# Editing a minibinder against a DUF5666 domain-containing protein

Target, a DUF5666 domain-containing protein from Actinomycetes: MRGTVAALLGCLVLTGCASDWQAEVTYEVTKVYDYKMSAGSDPVKRAQLELSGSAPSGVLAKDSLSPQTVDLADISGSAEVGDKVTCTAKQHSRGATQTNPVQTELSGCRKA

Starting binder: QESLTKEKVIKGMEDAIRANEPDKFEQLLKIFEELMKDAPEEFTFEQFSDVMNKFASLLKKNKPDVSVNFSSEKEIRRYFDHFLQ

Predicted structure:
Amino acid sequence: MRGTVAALLGCLVLTGCASDWQAEVTYEVTKVYDYKMSAGSDPVKRAQLELSGSAPSGVLAKDSLSPQTVDLADISGSAEVGDKVTCTAKQHSRGATQTNPVQTELSGCRKA
Amino acid sequence: QESLTKEKVIKGMEDAIRANEPDKFEQLLKIFEELMKDAPEEFTFEQFSDVMNKFASLLKKNKPDVSVNFSSEKEIRRYFDHFLQ
């Protein structure tokens, strides 16, 4: 049997008390907007990302995967509303509580 | 130097909501203030993260447009550091 060696490198199931998950996730840009941390801050462009298709296998918290927001400048390429964007998504369960079990960290976002 | 107090958290969130969601200001601020009723008078990062994730969950449940994003530790830390100053 010759499988694609496609590697969801970070999607290994680990046996420890904490779980980690990583996958390449494709999003669609649904909104681009100005964001300010406070009234006195300079605005930055941000993109709202919505999951495109099904969540990858083994995701720890599907609700944390989408929607997501990233600075537009952190997406390689000139992303616009409607574009597909692929990011590395990481989740881990350490420190989870009853109301915030898992957070998602995005990196390496690029226009698909 | 000063710690992140309940007052600073409320004021910082008020400023962020006003800057980003002026049309929903009253609604969002009321939700956040209710959440803060039982919050500690001073916050560690973990306590702040808990409050911000609770707020994010309440926002998702009530389905307002979420320009203010708390879905990652990186973003929560940006708020924490910003509110401290």

All structures and binding outcomes described here were computed predictions, not measurements.

## Lys60→Arg

In the starting binder, the first reference, Lys60 of helix 3 hydrogen-bonded to the backbone of target Asp63. The Lys60→Arg variant looked like an improvement in the predictions and became the reference. Arg60 lay against target Pro67 instead, and binder Asn69 lost its hydrogen bond to target Thr69. The flat guanidinium group may have offered the proline ring a broader surface.

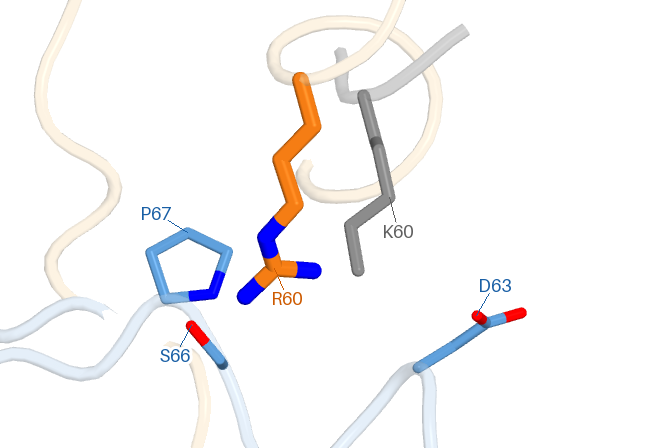
Lys60→Arg, with the old side chain in gray, the new in orange, and target Asp63, Ser66 and Pro67 in blue. In every panel, a dashed line is a polar contact in that particular model; the text goes by what most predictions agree on, which may be fewer bonds.

## Val68→Thr

Val68, in the binder's loop before helix 4, made a backbone hydrogen bond to target Thr69. With Val68→Thr, the binder was predicted to bind less tightly, and the edit was dropped. Thr68 only grazed target Pro67 and Thr69. Replacing a methyl with a hydroxyl may have shifted the loop enough to break the backbone bond.

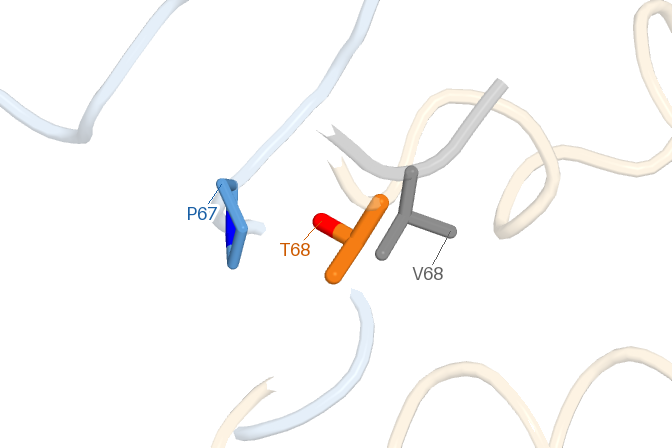
Val68→Thr beside target Pro67.

## Asn20→Arg/Asn69→Tyr/Arg78→Phe

Asn20 in helix 1 touched target Tyr35 and bonded to the Lys36 backbone. Loop residue Asn69 hydrogen-bonded to target Tyr33 and Arg46, while Arg78 in helix 4 paired with target Asp71. Once these edits were made, the binder was expected to grip far more loosely than the reference, which was kept. The variant could not be placed reliably on the target, so its contacts were unknown. Bulky replacements at three polar contacts plausibly spoiled the fit.

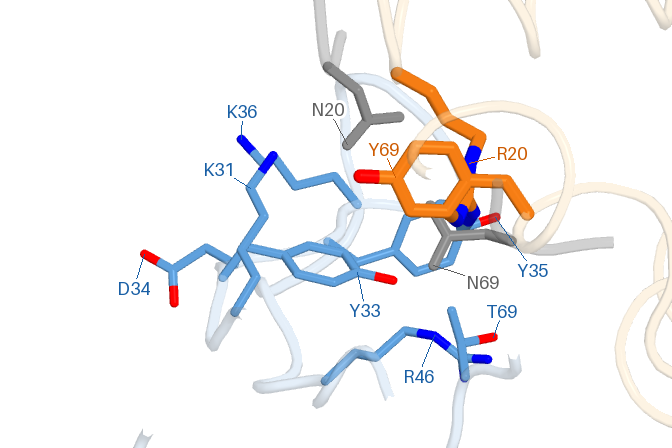
Asn20→Arg/Asn69→Tyr among target residues including Tyr33, Tyr35, Lys36 and Arg46.

## Ala16→Leu

Ala16 in helix 1 scarcely reached target Met37. The predicted effect of Ala16→Leu on binding was neutral, so alanine stayed. Leucine settled against target Tyr35 and Met37, but added nonpolar contact alone was apparently not enough.

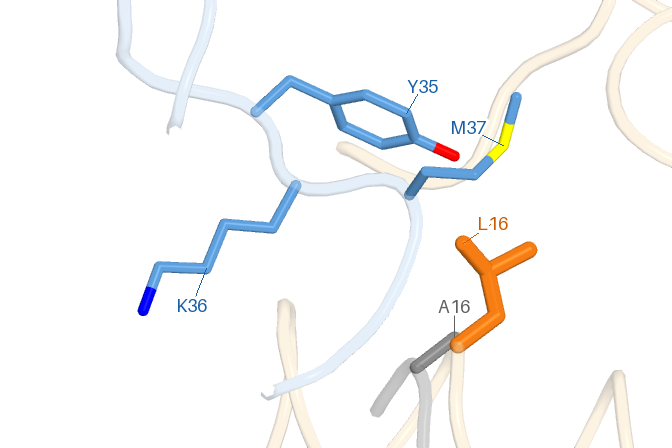
Ala16→Leu with target Tyr35, Lys36 and Met37.

## Asp15→Lys/Asp50→Asn/Glu73→Ile

Asp15 in helix 1 brushed target Ser38 and Ala39, and Asp50 in helix 3 skimmed target Thr99 and Asn100. Glu73 in helix 4 made backbone hydrogen bonds to target Gln103 and Glu105. As modelled, the variant looked like a step backward and was discarded. All three new residues made only faint contact. The loss of both backbone bonds at position 73 was a plausible cause, though no edit was isolated.

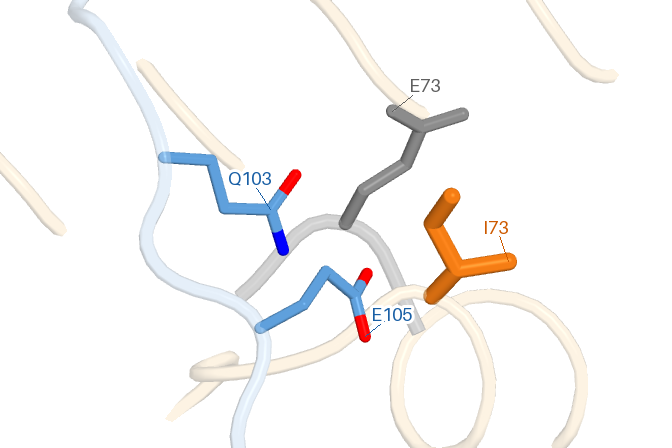
Glu73→Ile near target Gln103 and Glu105.

## Ser49→Leu/Val68→Ile/Asn69→Pro

Ser49 in helix 3 lightly touched target Asn100 and Gln103. In the loop, Val68 bonded to target Thr69, and Asn69 to target Tyr33 and Arg46. With these edits, the binder was predicted to bind about as tightly, and the reference stood. Leu49 remained peripheral, Ile68 kept the backbone bond, and Pro69 rested on target Tyr35 without asparagine's hydrogen bonds. Gains and losses may have cancelled.

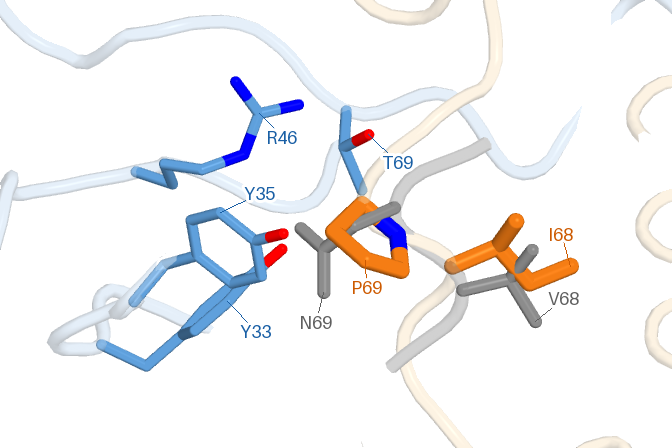
Val68→Ile/Asn69→Pro with target Tyr33, Tyr35, Arg46 and Thr69.

## Glu46→Arg/Asn53→Glu/Ser67→Asn

In helix 3, Glu46 had no consistent partner and Asn53 lay against target Pro101. Loop residue Ser67 hydrogen-bonded to target Lys31 and Gln48. Once edited, the binder was expected to grip about as tightly as the reference, and nothing was carried forward. Glu53 bonded to target Asn100, and Asn67 kept the bond to target Lys31 but not Gln48. Arg46 approached target Arg94, where repulsion may have offset any gain.

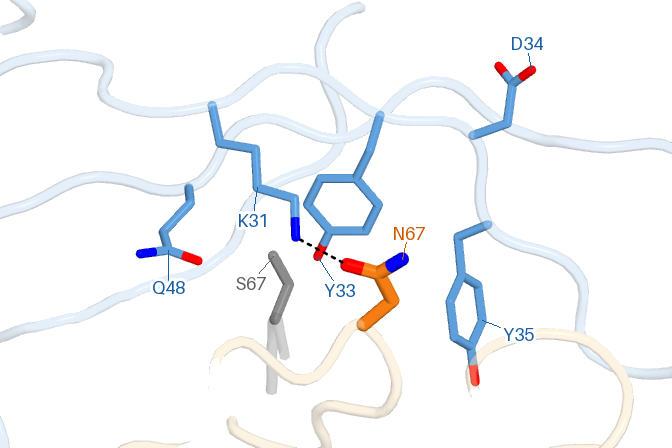
Ser67→Asn among target residues including Lys31, Tyr33 and Gln48.

## Ala16→Gln

Ala16 still offered only a methyl group at the edge of target Met37. The computed effect of Ala16→Gln on binding was favorable, and the variant became the reference. Gln16 both lay against target Tyr35 and hydrogen-bonded to it, while binder Asp50 gained a bond to target Asn100. Since leucine had also reached Tyr35, the polar amide probably made the difference.

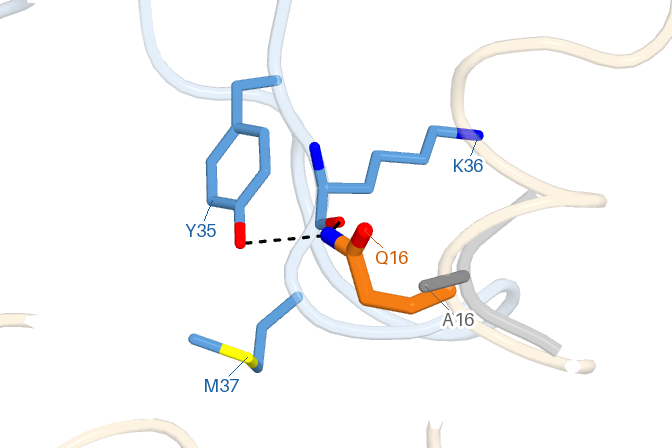
Ala16→Gln with target Tyr35, Lys36 and Met37.

## Gln16→Ile

This edit replaced the amide bonded to target Tyr35 with a branched hydrocarbon. The Gln16→Ile variant looked like a setback in the predictions, so glutamine stayed. Ile16 contacted target Met37 instead, and the binder's loop lost hydrogen bonds to target Lys31, Gln48 and Thr69. Again, hydrogen bonding seemed to matter more than hydrophobic bulk at this position.

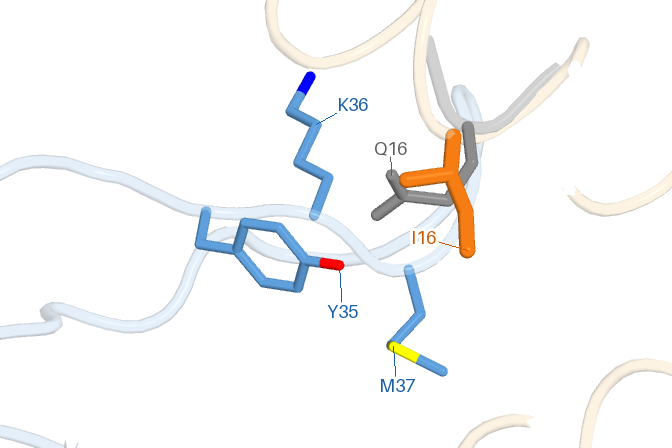
Gln16→Ile beside target Tyr35, Lys36 and Met37.

## Asp50→Asn

Asp50 in helix 3 now touched and hydrogen-bonded to target Asn100. With Asp50→Asn, the binder was predicted to bind more tightly, and the edit was kept. Asn50 stayed against that residue but lost the bond, so the contacts did not explain the gain. A neutral amide may have been cheaper to bury than a carboxylate. If so, its companions in the earlier triple edit could have masked the benefit.

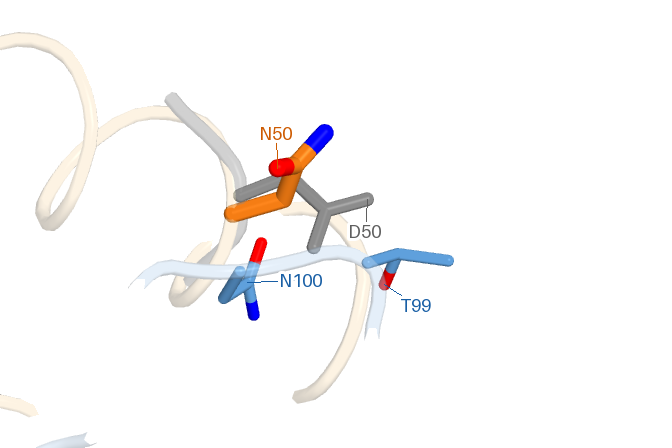
Asp50→Asn near target Thr99 and Asn100.

## Ser49→Met/Ser67→Asn/His82→Phe

Ser49 hardly reached target Asn100 and Gln103, Ser67 bonded to target Lys31 and Gln48, and His82 in helix 4 leaned on target Met37. Once these edits were made, the binder was expected to grip more tightly than the reference, which it replaced. Met49 fitted against target Asn100, Asn67 retained the bond to target Lys31, and Phe82 covered target Met37 and Ser38. Binder Glu46 and Asn53 also gained hydrogen bonds to target Asn100. Fuller packing may have helped, but no single edit could be credited.

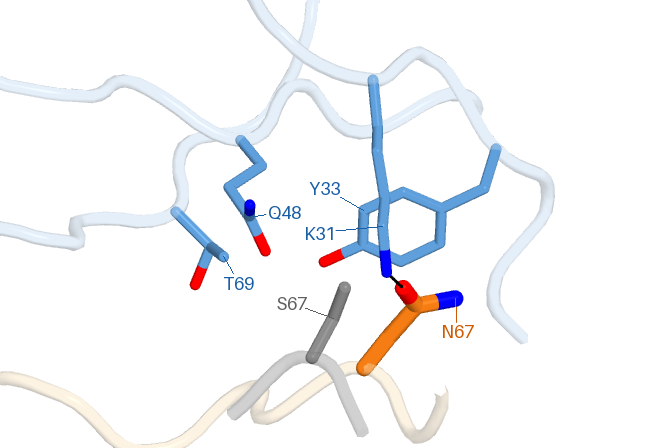
Ser67→Asn with target Lys31, Tyr33, Gln48 and Thr69.

## Glu46→Gln/Ser71→Arg/Lys74→Ser

Glu46 hydrogen-bonded to target Thr99 and Asn100, loop residue Ser71 sat lightly against target Gln68 and its surroundings, and Lys74 in helix 4 made a backbone bond to target Glu105. The predicted effect on binding was strongly detrimental, and the reference stood. Gln46 lost its bonds, although Ser74 added one to target Glu105. Arg71 reached the backbone of target Asp63 and Pro67, while binder Arg60, Val68 and Asn69 each lost a contact. The long arginine may have displaced its neighbors.

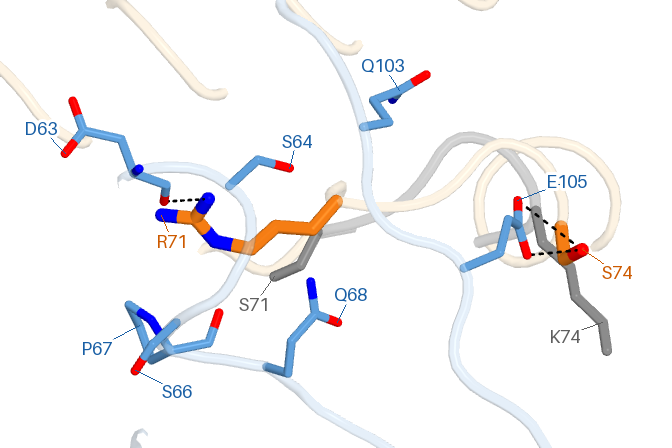
Ser71→Arg/Lys74→Ser among target residues including Asp63, Pro67, Gln68 and Glu105.

## Glu73→Tyr

Glu73 formed a salt bridge with target Arg94 and backbone bonds to target Gln103 and Glu105. In the model, Glu73→Tyr looked like a step backward and was not kept. Of those contacts, tyrosine retained only the bond to Glu105. Losing the charge pair and one backbone bond probably contributed.

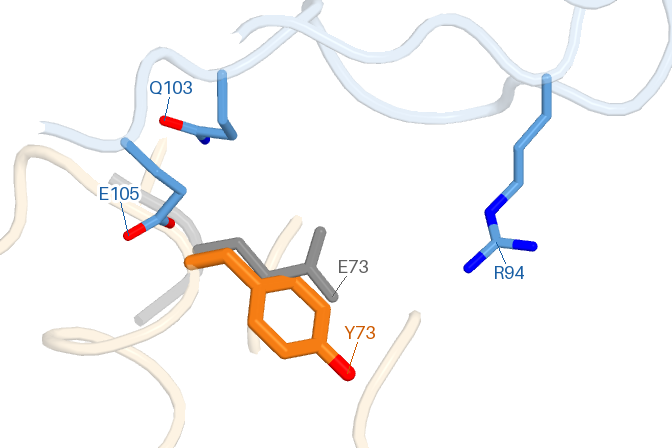
Glu73→Tyr with target Arg94, Gln103 and Glu105.

## Asn69→Pro

Asn69 hydrogen-bonded to target Tyr33 and Arg46 and lay against target Tyr33 and Tyr35. With Asn69→Pro alone, the binder was predicted to bind less tightly, and the reference was unchanged. Pro69 touched target Tyr35 and made a backbone bond to target Arg46, but no longer engaged Tyr33. Binder Asn53 also let go of target Asn100 and Pro101. These losses apparently outweighed new bonds from binder Asn50 and Ser71.

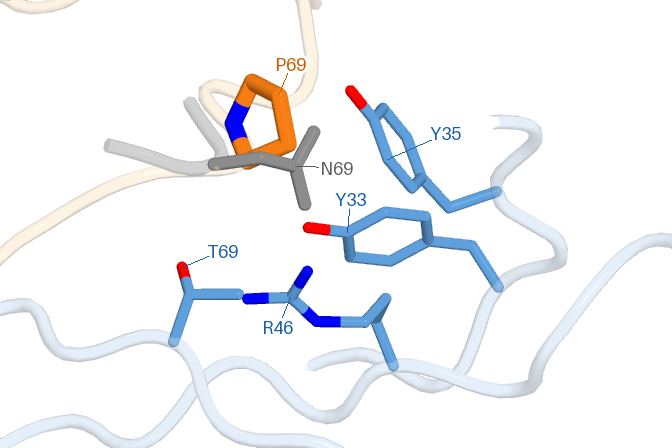
Asn69→Pro beside target Tyr33, Tyr35, Arg46 and Thr69.

## Glu46→Asp

Glu46 held target Thr99 and Asn100 through hydrogen bonds. Once Glu46→Asp was made, the binder was expected to grip about as tightly as the reference, and glutamate was retained. The shorter aspartate only brushed target Asn100, suggesting that these bonds added little net stability, perhaps because water could replace them.

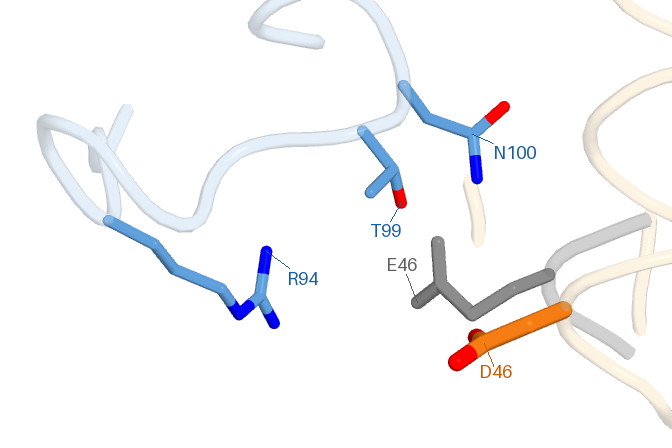
Glu46→Asp near target Arg94, Thr99 and Asn100.

## Asn69→Pro/Glu75→Asp/Tyr79→Met

Asn69 still bonded to target Tyr33 and Arg46. In helix 4, Glu75 formed a salt bridge with target Arg46, and Tyr79 bonded to target Tyr35 and touched Met37. The computed effect on binding was favorable, and the variant became the reference. Asp75 kept the salt bridge, Met79 stayed against target Met37, and binder Ser71 gained bonds to target Gln68 and the Thr69 backbone.

Pro69 now contacted both target Tyr33 and Tyr35. Because proline alone had fared worse on the same reference, the gain depended on one or both helix 4 edits. Their smaller side chains may have let the loop settle against both rings.

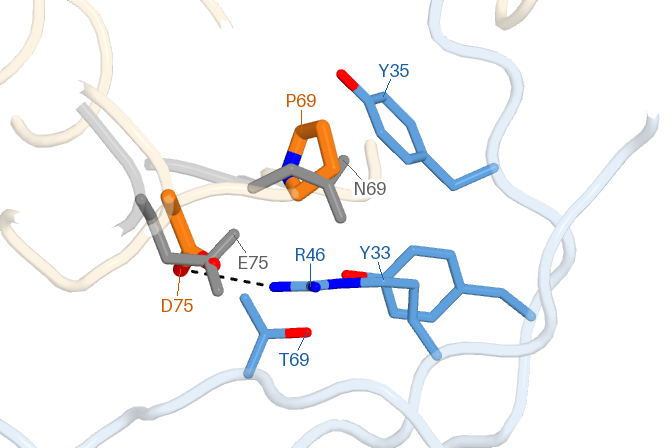
Asn69→Pro/Glu75→Asp with target Tyr33, Tyr35, Arg46 and Thr69.

## Glu73→Tyr on the updated reference

Glu73 now made a backbone bond to target Glu105 and lay near its like charge, with no salt bridge to target Arg94. The Glu73→Tyr variant again looked like a loss in the predictions and was dropped. Tyr73 kept the backbone bond and rested on target Glu105, and binder Lys74 paired with target Asp74, but binder Asn53 lost its bond to target Asn100. A lost salt bridge therefore could not explain both tyrosine results, and the local contacts gave no clear reason.

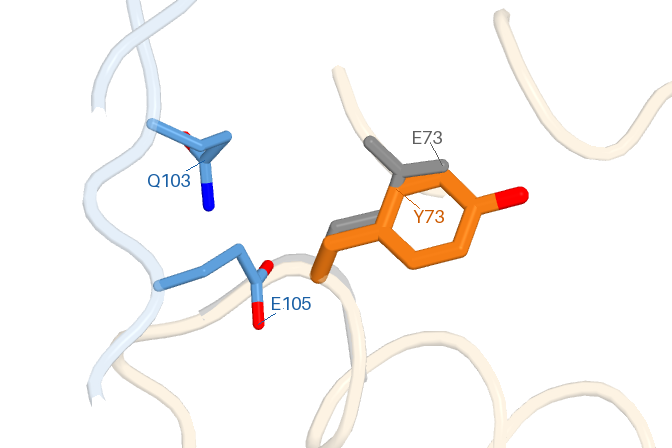
Glu73→Tyr beside target Gln103 and Glu105.

## The resulting binder and the target's preferences

The best design carried Ala16→Gln/Ser49→Met/Asp50→Asn/Lys60→Arg/Ser67→Asn/Asn69→Pro/Glu75→Asp/Tyr79→Met/His82→Phe. It was predicted to bind far better than the starting binder, with a confidently modelled interface.

Final binder: QESLTKEKVIKGMEDQIRANEPDKFEQLLKIFEELMKDAPEEFTFEQFMNVMNKFASLLRKNKPDVNVPFSSEKDIRRMFDFFLQ

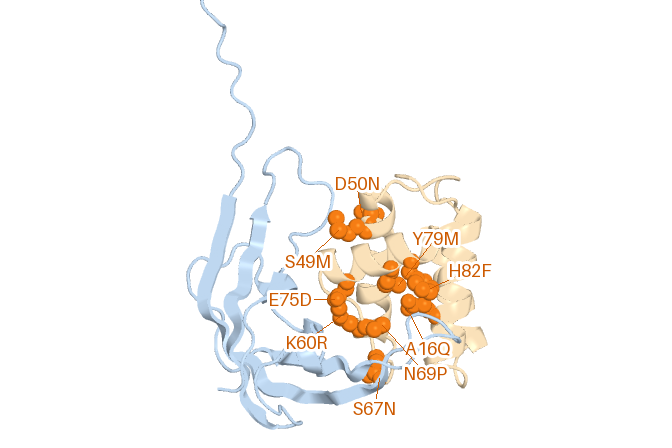
The final complex, with the target in pale blue, the binder in pale orange and the changed side chains as orange spheres.

Around target Tyr33, Tyr35 and Met37, the predictions favored a hydrogen-bonding glutamine at binder position 16, alongside the original Asn20. Nonpolar Pro69, Met79 and Phe82 completed this side of the binder, though each was accepted only within a group. Nearby, binder Asp75 and Arg78 complemented the charges of target Arg46 and Asp71, and binder Asn67 bonded to target Lys31.

Along helix 3, the predictions favored arginine at 60 against target Pro67 and a neutral amide at 50 against target Asn100, which binder Met49 and Asn53 also contacted. Position 46 tolerated either acid. The better designs kept a branched hydrocarbon at 68, a small serine at 71 and glutamate at 73.

The predictions disfavored isoleucine in place of Gln16, threonine at 68, tyrosine at 73 and proline at 69 on its own. The largest predicted losses came from combinations that put bulky replacements at binder positions 20, 69 and 78, or at 71.